A binder for this site on the DUF3303 domain-containing protein from Gammaproteobacteria had to cover a largely helical surface where nonpolar side chains lay among acidic ones. Burying the former is generally favorable, whereas burying the latter costs them their hydration unless a polar partner takes the place of water. All structures and binding outcomes described here were computed, and none came from an assay.

Target sequence: MKKYFVLAITMLFCNISQAAVYMIDFKCDQDAYKVFASMTLDELDGQFLEGSSKLARYHDLTTGSGIVLVEAVDPTLVIEFANGWSEVCESLIVPVVDDKEAMEILTR

Starting minibinder, 67 residues: VEELIREFERELEEADDKLDLIRVFILAAPKVVNRLRREGYDPDEVRAVIRRLSRIMLRYLRRRFRR

Computed backbone of the complex, before any changes:
Amino acid sequence: MKKYFVLAITMLFCNISQAAVYMIDFKCDQDAYKVFASMTLDELDGQFLEGSSKLARYHDLTTGSGIVLVEAVDPTLVIEFANGWSEVCESLIVPVVDDKEAMEILTR
Amino acid sequence: VEELIREFERELEEADDKLDLIRVFILAAPKVVNRLRREGYDPDEVRAVIRRLSRIMLRYLRRRFRR
Repeated sequence: MKKYFVLAITMLFCNISQAAVYMIDFKCDQDAYKVFASMTLDELDGQFLEGSSKLARYHDLTTGSGIVLVEAVDPTLVIEFANGWSEVCESLIVPVVDDKEAMEILTR
Repeated sequence: VEELIREFERELEEADDKLDLIRVFILAAPKVVNRLRREGYDPDEVRAVIRRLSRIMLRYLRRRFRR
């Protein structure tokens, strides 16, 4: 049946396009935190673009810095997220892997 | 696109201070990105629109910080 063959090929392409994890190391000014504090949790969740999701966010409020772990199918989704805050925050985006992937890379 | 920009400008006009202007942009940007990507605009077109929104917001900020 041709339609099942086409469906199987489509599923394979979707599986090949896998999400990666990025760490955002950020440092923000006082204005950034005033804006952040004025937002609802739903508004904050809405900052993560379609095709991406927040795995974790932690703030160091003593220095105005912190980290976000983002899973995204396309690194531009992470860049666009960080760029939306660029007037009030500085950030560094680093691709990261979990223990399993790290071991696979190191033992190949 | 021009309709999105006019709507954004209306929100900026209603902002009371610097923080409101920044907040309007921060809330609008991801919504605009998602909408344009869903409508099939390529990444360069999306970035161009976001840059335009940023420049508009910065123009309003300069008006609030007169020298």

The starting binder laid its second helix across the site, from Lys18, beside target Asp31, to Arg38, beside target Glu50. From its third helix, Leu58 rested against target Glu87. Each round mutated the working design, meaning the best design up to that point, and was compared with it.

In round 1, the binder carrying L27F was computed to bind less favorably than the starting design. Binder Leu27, in helix 2, had lain against target Glu43, but the variant could not be placed reliably on the target. A rigid aromatic ring may have fitted this spot less well than the smaller, branched leucine.

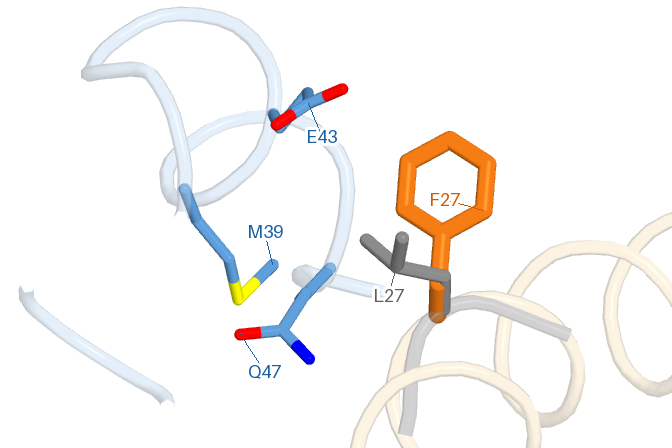
L27F near target Met39, Glu43 and Gln47, with the old side chain in gray, the new one in orange and target residues in blue. In every panel, a dashed line is a polar contact in that particular model; the text counts only contacts that most of the models share.

After L27F+S54A+L58F in round 2, the predicted affinity was lower. In helix 3, binder Ser54 had lacked a steady partner, while Leu58 had touched target Glu87. No dependable complex emerged. The added mutations evidently failed to rescue Phe27, although their own effects could not be separated.

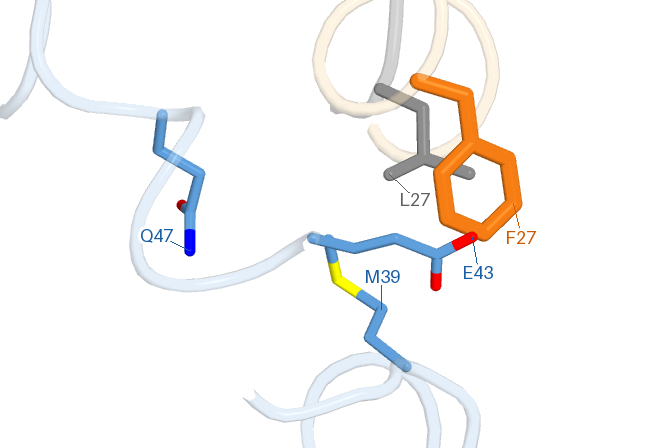
The L27F mutation of round 2, beside target Met39, Glu43 and Gln47.

What P30L+N34L+L58N produced in round 3 was weaker modelled binding. Binder Pro30 had rested on target Gln47, and binder Asn34 had hydrogen-bonded to the backbone of target Glu50, which a leucine side chain cannot do. Position 58 also became polar. With the variant's placement uncertain, no single mutation could be blamed.

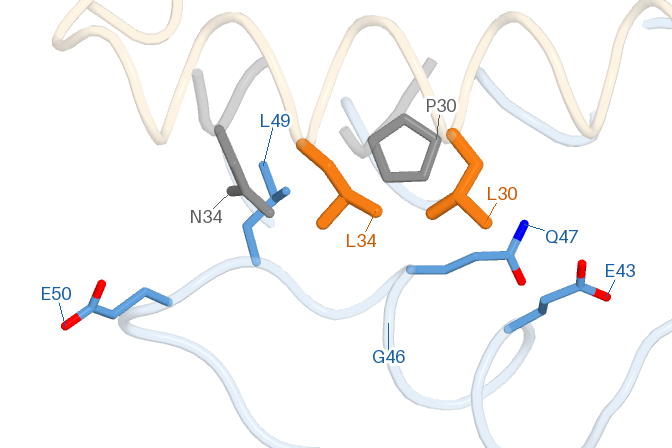
P30L and N34L near target Glu43, Gly46, Gln47, Leu49 and Glu50.

In round 4, our model suggested that A29W enhanced recognition of the target. Binder Ala29, in helix 2, had made no lasting contact. Tryptophan reached target Leu49, Glu80, Phe81 and Gly84 and hydrogen-bonded to the Gly84 backbone, while binder Ile26 gained contact with target Val35. Because glycine has no side chain, it plausibly left room for the broad indole ring and access for its NH group. This variant became the working design.

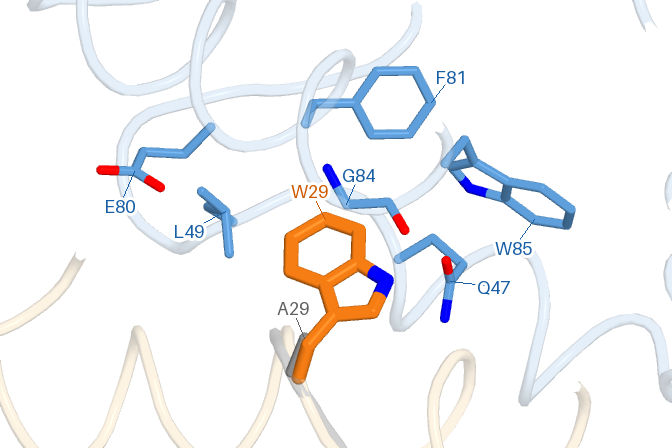
A29W among target Gln47, Leu49, Glu80, Phe81, Gly84 and Trp85.

What R23V did to predicted binding in round 5 was weaken it sharply. Binder Arg23 had lain against target Val35, hydrogen-bonded to target Ser38 and formed a salt bridge with target Glu43. Valine offered neither the reach nor the charged tip, which probably explained why no clear binding arrangement was found.

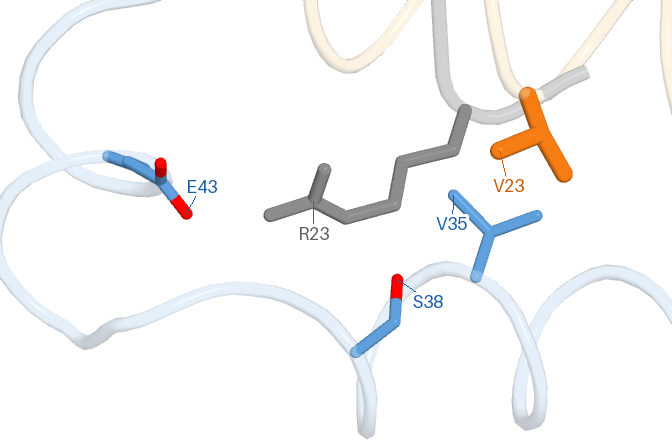
R23V beside target Val35, Ser38 and Glu43.

Computationally, the binder carrying K18G+R38E+R47K in round 6 bound far less favorably than the working design. Binder Lys18 and Arg38 had formed salt bridges with target Asp31 and Glu50, respectively, and binder Arg47, in helix 3, had touched target Glu80. The variant's position was unresolved. Removing one positive charge and reversing another beside acidic residues was a likely cause, but the mutations were not tested singly.

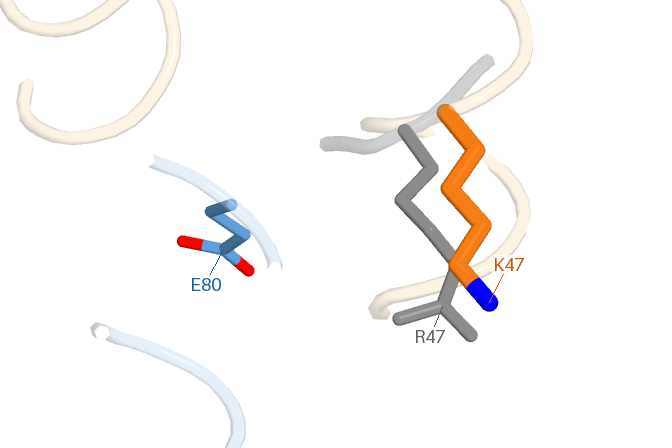
R47K beside target Glu80.

After V33I in round 7, the expected affinity was higher. Binder residue 33 met target Leu49 both before and after, and the extra carbon of isoleucine may have improved that nonpolar fit. Binder Trp29 also shifted, giving up packing against target Leu49 and Glu80 while gaining contact with Asn83 and a hydrogen bond to the Glu80 backbone. Binder Ile26 lost touch with target Val35. V33I joined A29W in the working design.

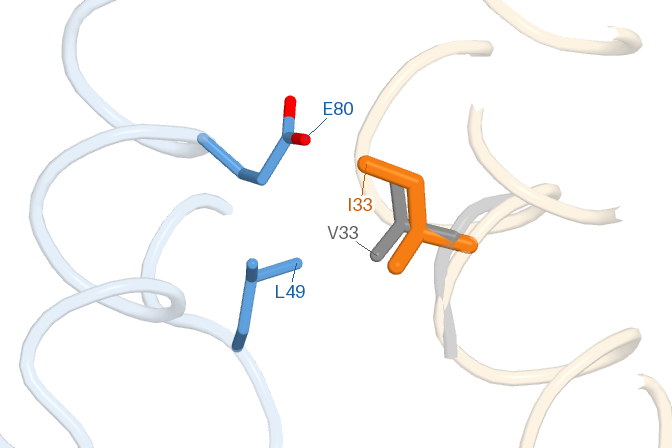
V33I near target Leu49 and Glu80.

In round 8, D42T produced essentially unaltered binding in the prediction. Binder position 42 lay in a loop, and neither aspartate nor threonine engaged the target steadily, so the lost negative charge apparently mattered little. The mutation was not kept.

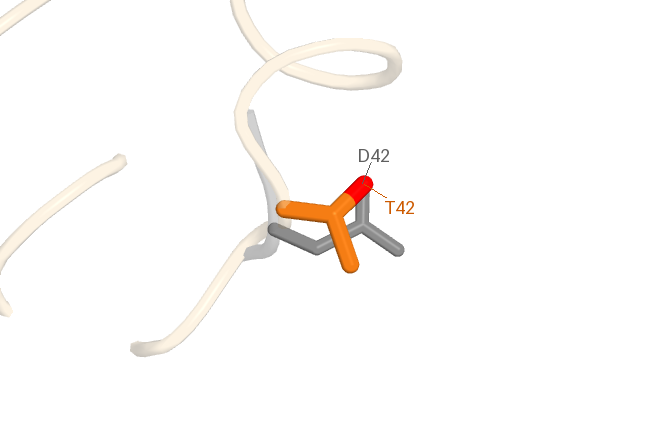
D42T, with no target residue close enough to be drawn.

In round 9, our model suggested that N34F greatly hindered recognition. Binder Asn34 had nestled against Leu49 and Glu50 in a target loop, hydrogen-bonding to the Glu50 backbone. The variant gave no trustworthy complex, perhaps because phenylalanine added bulk while removing the amide suited to that bond.

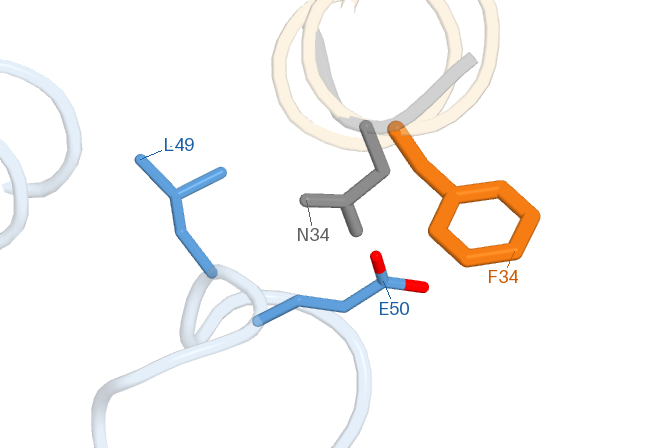
N34F, laid onto the earlier design's pose, beside target Leu49 and Glu50.

What N34Y did to computed binding in round 10 was weaken it severely. Again the binder could not be positioned with confidence. Tyrosine can form hydrogen bonds, but its hydroxyl sits at the far end of a ring and presumably could not stand in for the short amide at target Glu50.

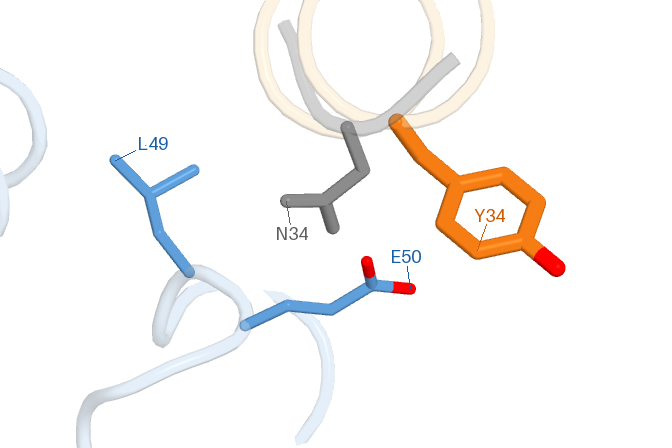
N34Y, laid onto the earlier design's pose, beside target Leu49 and Glu50.

In round 11, the binder carrying N34K was predicted to bind less favorably than the working design. The lysine stayed against target Leu49 but hydrogen-bonded to the backbone of Gly46 instead of Glu50. Binder Trp29 lost its bond to target Glu80, and new contacts, including binder Leu27 with target Met39, did not compensate. A flexible polar chain seemed less disruptive here than a ring, but Asn34 was retained.

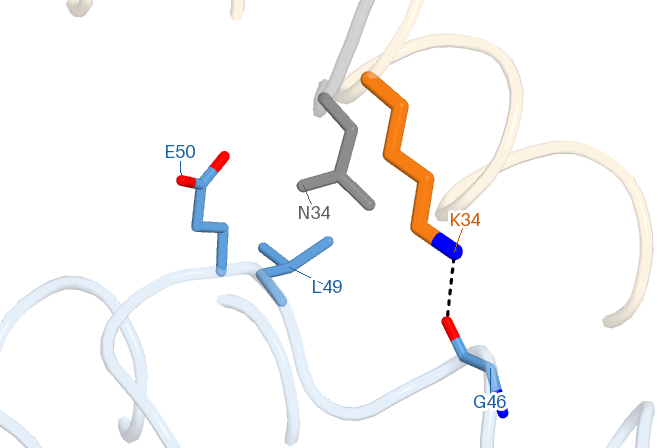
N34K near target Gly46, Leu49 and Glu50.

After L27Y in round 12, the modelled affinity was much lower. Tyrosine rested on target Glu43 as leucine had, but the salt bridge from binder Arg23 to that glutamate disappeared, and the contacts of binder Trp29 rearranged. Together with L27F, this suggested that an aromatic ring at position 27 disturbed neighboring interactions.

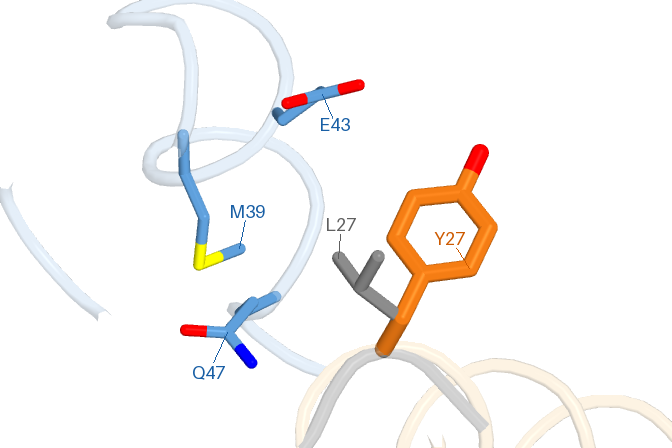
L27Y near target Met39, Glu43 and Gln47.

What R37L produced in round 13 was far weaker predicted binding. Binder Arg37 only grazed target Leu77 in the working design, yet the variant had no reliable placement. That slight contact did not explain the loss. Arg37 had paired with target Asp74 in the starting design, so its charge may have mattered.

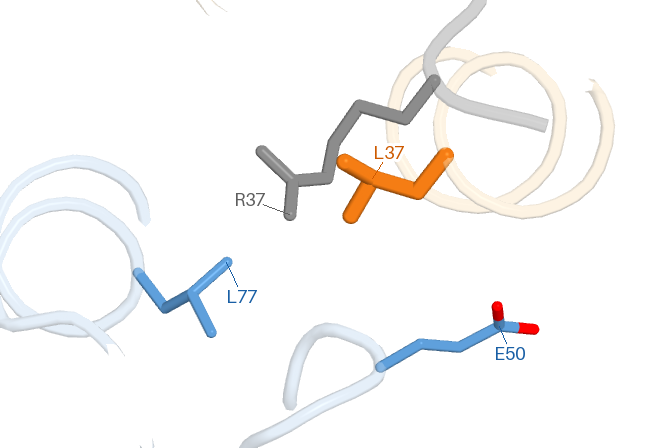
R37L near target Glu50 and Leu77.

In round 14, our model suggested that I26Y strongly hindered recognition. Binder Ile26, central to the contact face, had pressed against target Met39 and Trp85 while its backbone hydrogen-bonded to target Gln47. No convincing complex was obtained, and the longer, more polar tyrosine probably did not fit this space.

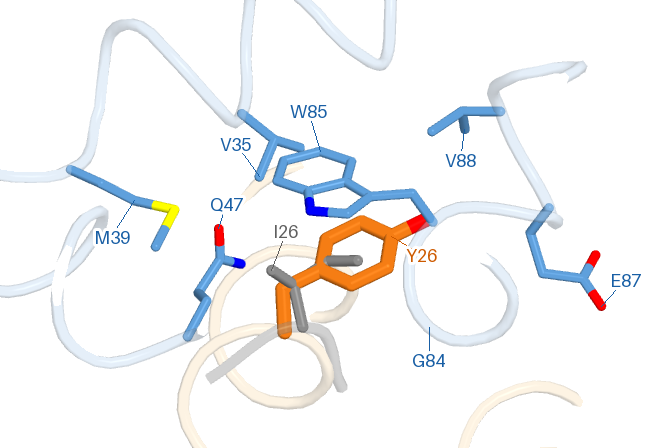
I26Y among target residues including Met39, Gln47 and Trp85.

What R38W did to computed binding in round 15 was weaken it markedly. Binder Arg38 had lain along target Glu50 and formed a salt bridge with it, whereas tryptophan found no steady partner. Binder Trp29 regained packing against target Glu80, but the lost charge pair appeared to count for much more.

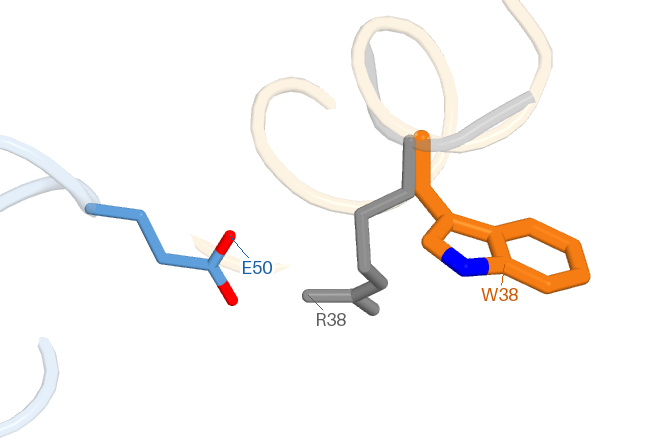
R38W beside target Glu50.

Computationally, the binder carrying S54R in round 16 bound far more favorably than the working design. Binder Ser54 had made no consistent contact from helix 3. Arginine formed a salt bridge with target Glu87 and hydrogen bonds to target Ser86 and to both the side chain and backbone of target Asn83. Its length apparently carried a positive group rich in hydrogen-bond donors to a polar patch beyond the reach of serine. S54R was carried forward.

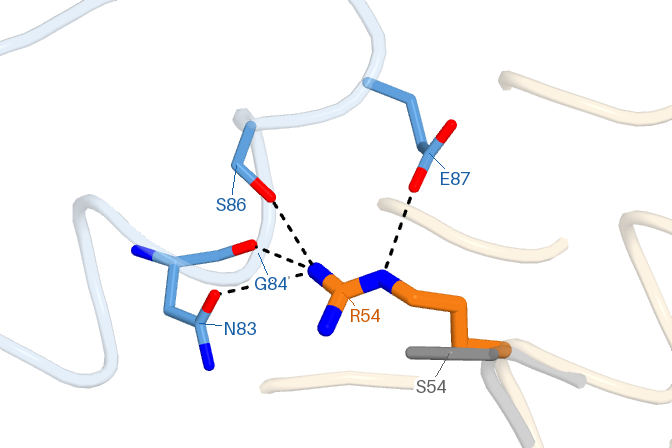
S54R near target Asn83, Gly84, Ser86 and Glu87.

After L19V+I22L+I26L in round 17, the predicted affinity was higher. Binder residue 19 kept contact with target Lys34 and exchanged Asp31 for Val35. Binder residue 22 stayed on target Val35 but left Val88. Binder Leu26 preserved the backbone bond to target Gln47 and the contact with Trp85, and added Gly84. Nearby, binder Arg23 left target Val35 and moved its hydrogen bond to the backbone of target Ser38. These aliphatic exchanges may have refined the fit of helix 2, although none could be credited alone. All three were kept.

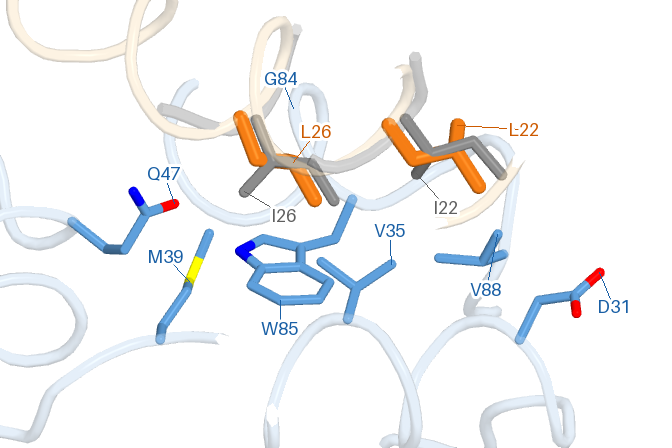
I26L and I22L among target residues including Val35, Gln47, Gly84, Trp85 and Val88.

In round 18, L26P produced much weaker modelled binding. Binder Leu26 had engaged target Gln47, Gly84 and Trp85, but the variant could not be seated with any certainty. Proline lacks a backbone NH and may have distorted a helix that already contained Pro30, besides removing the packing of leucine.

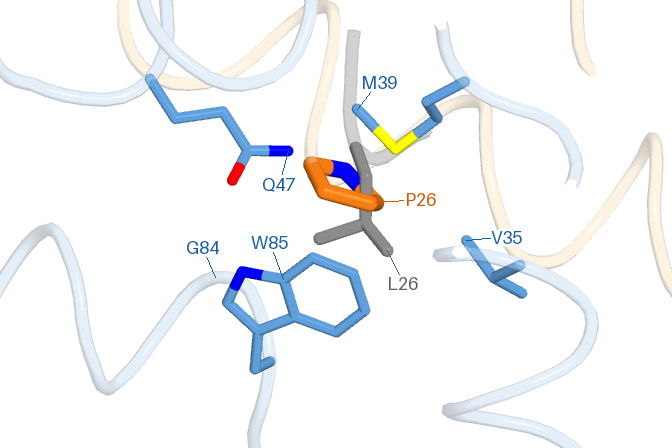
L26P among target Val35, Met39, Gln47, Gly84 and Trp85.

In round 19, our model suggested that K18R did not appreciably affect recognition. Arginine kept the salt bridge that binder Lys18 had made with target Asp31, though not the accompanying packing. Either positive side chain seemed adequate, and lysine was retained.

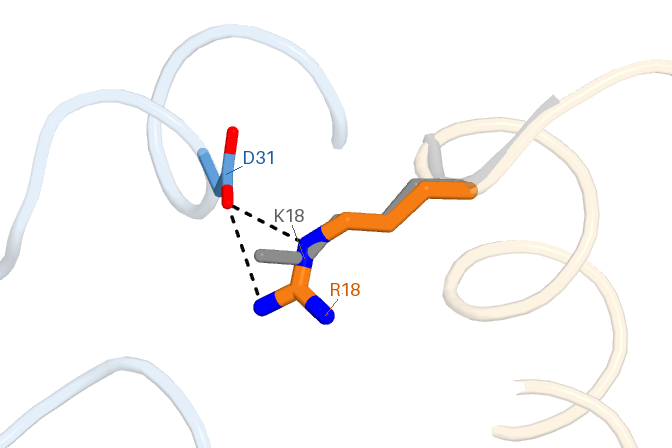
K18R beside target Asp31.

The best design overall was that of round 17, carrying L19V+I22L+I26L+A29W+V33I+S54R. It was predicted to bind far better than the starting design, and its interface was modelled with confidence.

Final sequence: VEELIREFERELEEADDKVDLLRVFLLAWPKVINRLRREGYDPDEVRAVIRRLRRIMLRYLRRRFRR

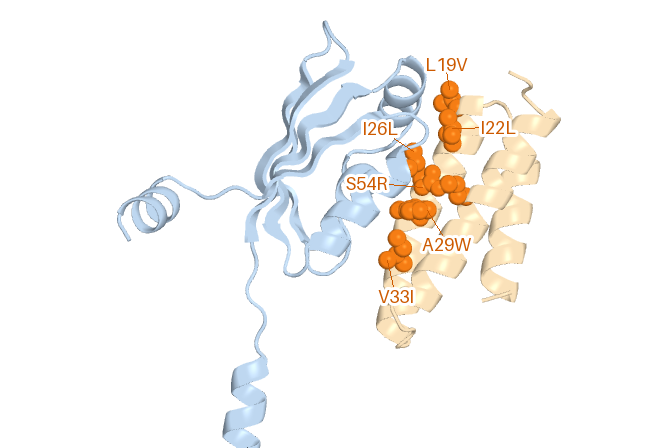
The whole final complex, with the target in pale blue, the binder in pale orange and side chains that differ from the start as orange spheres.

Overall, the predictions favored a helix with a nonpolar face bordered by positive charges. On the binder, that face comprised aliphatic residues at 19 and 22 against target Val35, leucine at 26 against target Gly84 and Trp85, leucine at 27 against target Met39 and Glu43, tryptophan at 29 over target Gly84, and isoleucine at 33 against target Leu49. Binder Lys18 (or arginine), Arg23, Arg38 and Arg54 paired with target Asp31, Glu43, Glu50 and Glu87, respectively, and the short amide of binder Asn34 best suited the target backbone at Glu50. The predictions disfavored aromatic residues at binder positions 26, 27, 34 and 38, proline at 26, lysine at 34, and nonpolar replacements for the arginines at 23, 37 and 38.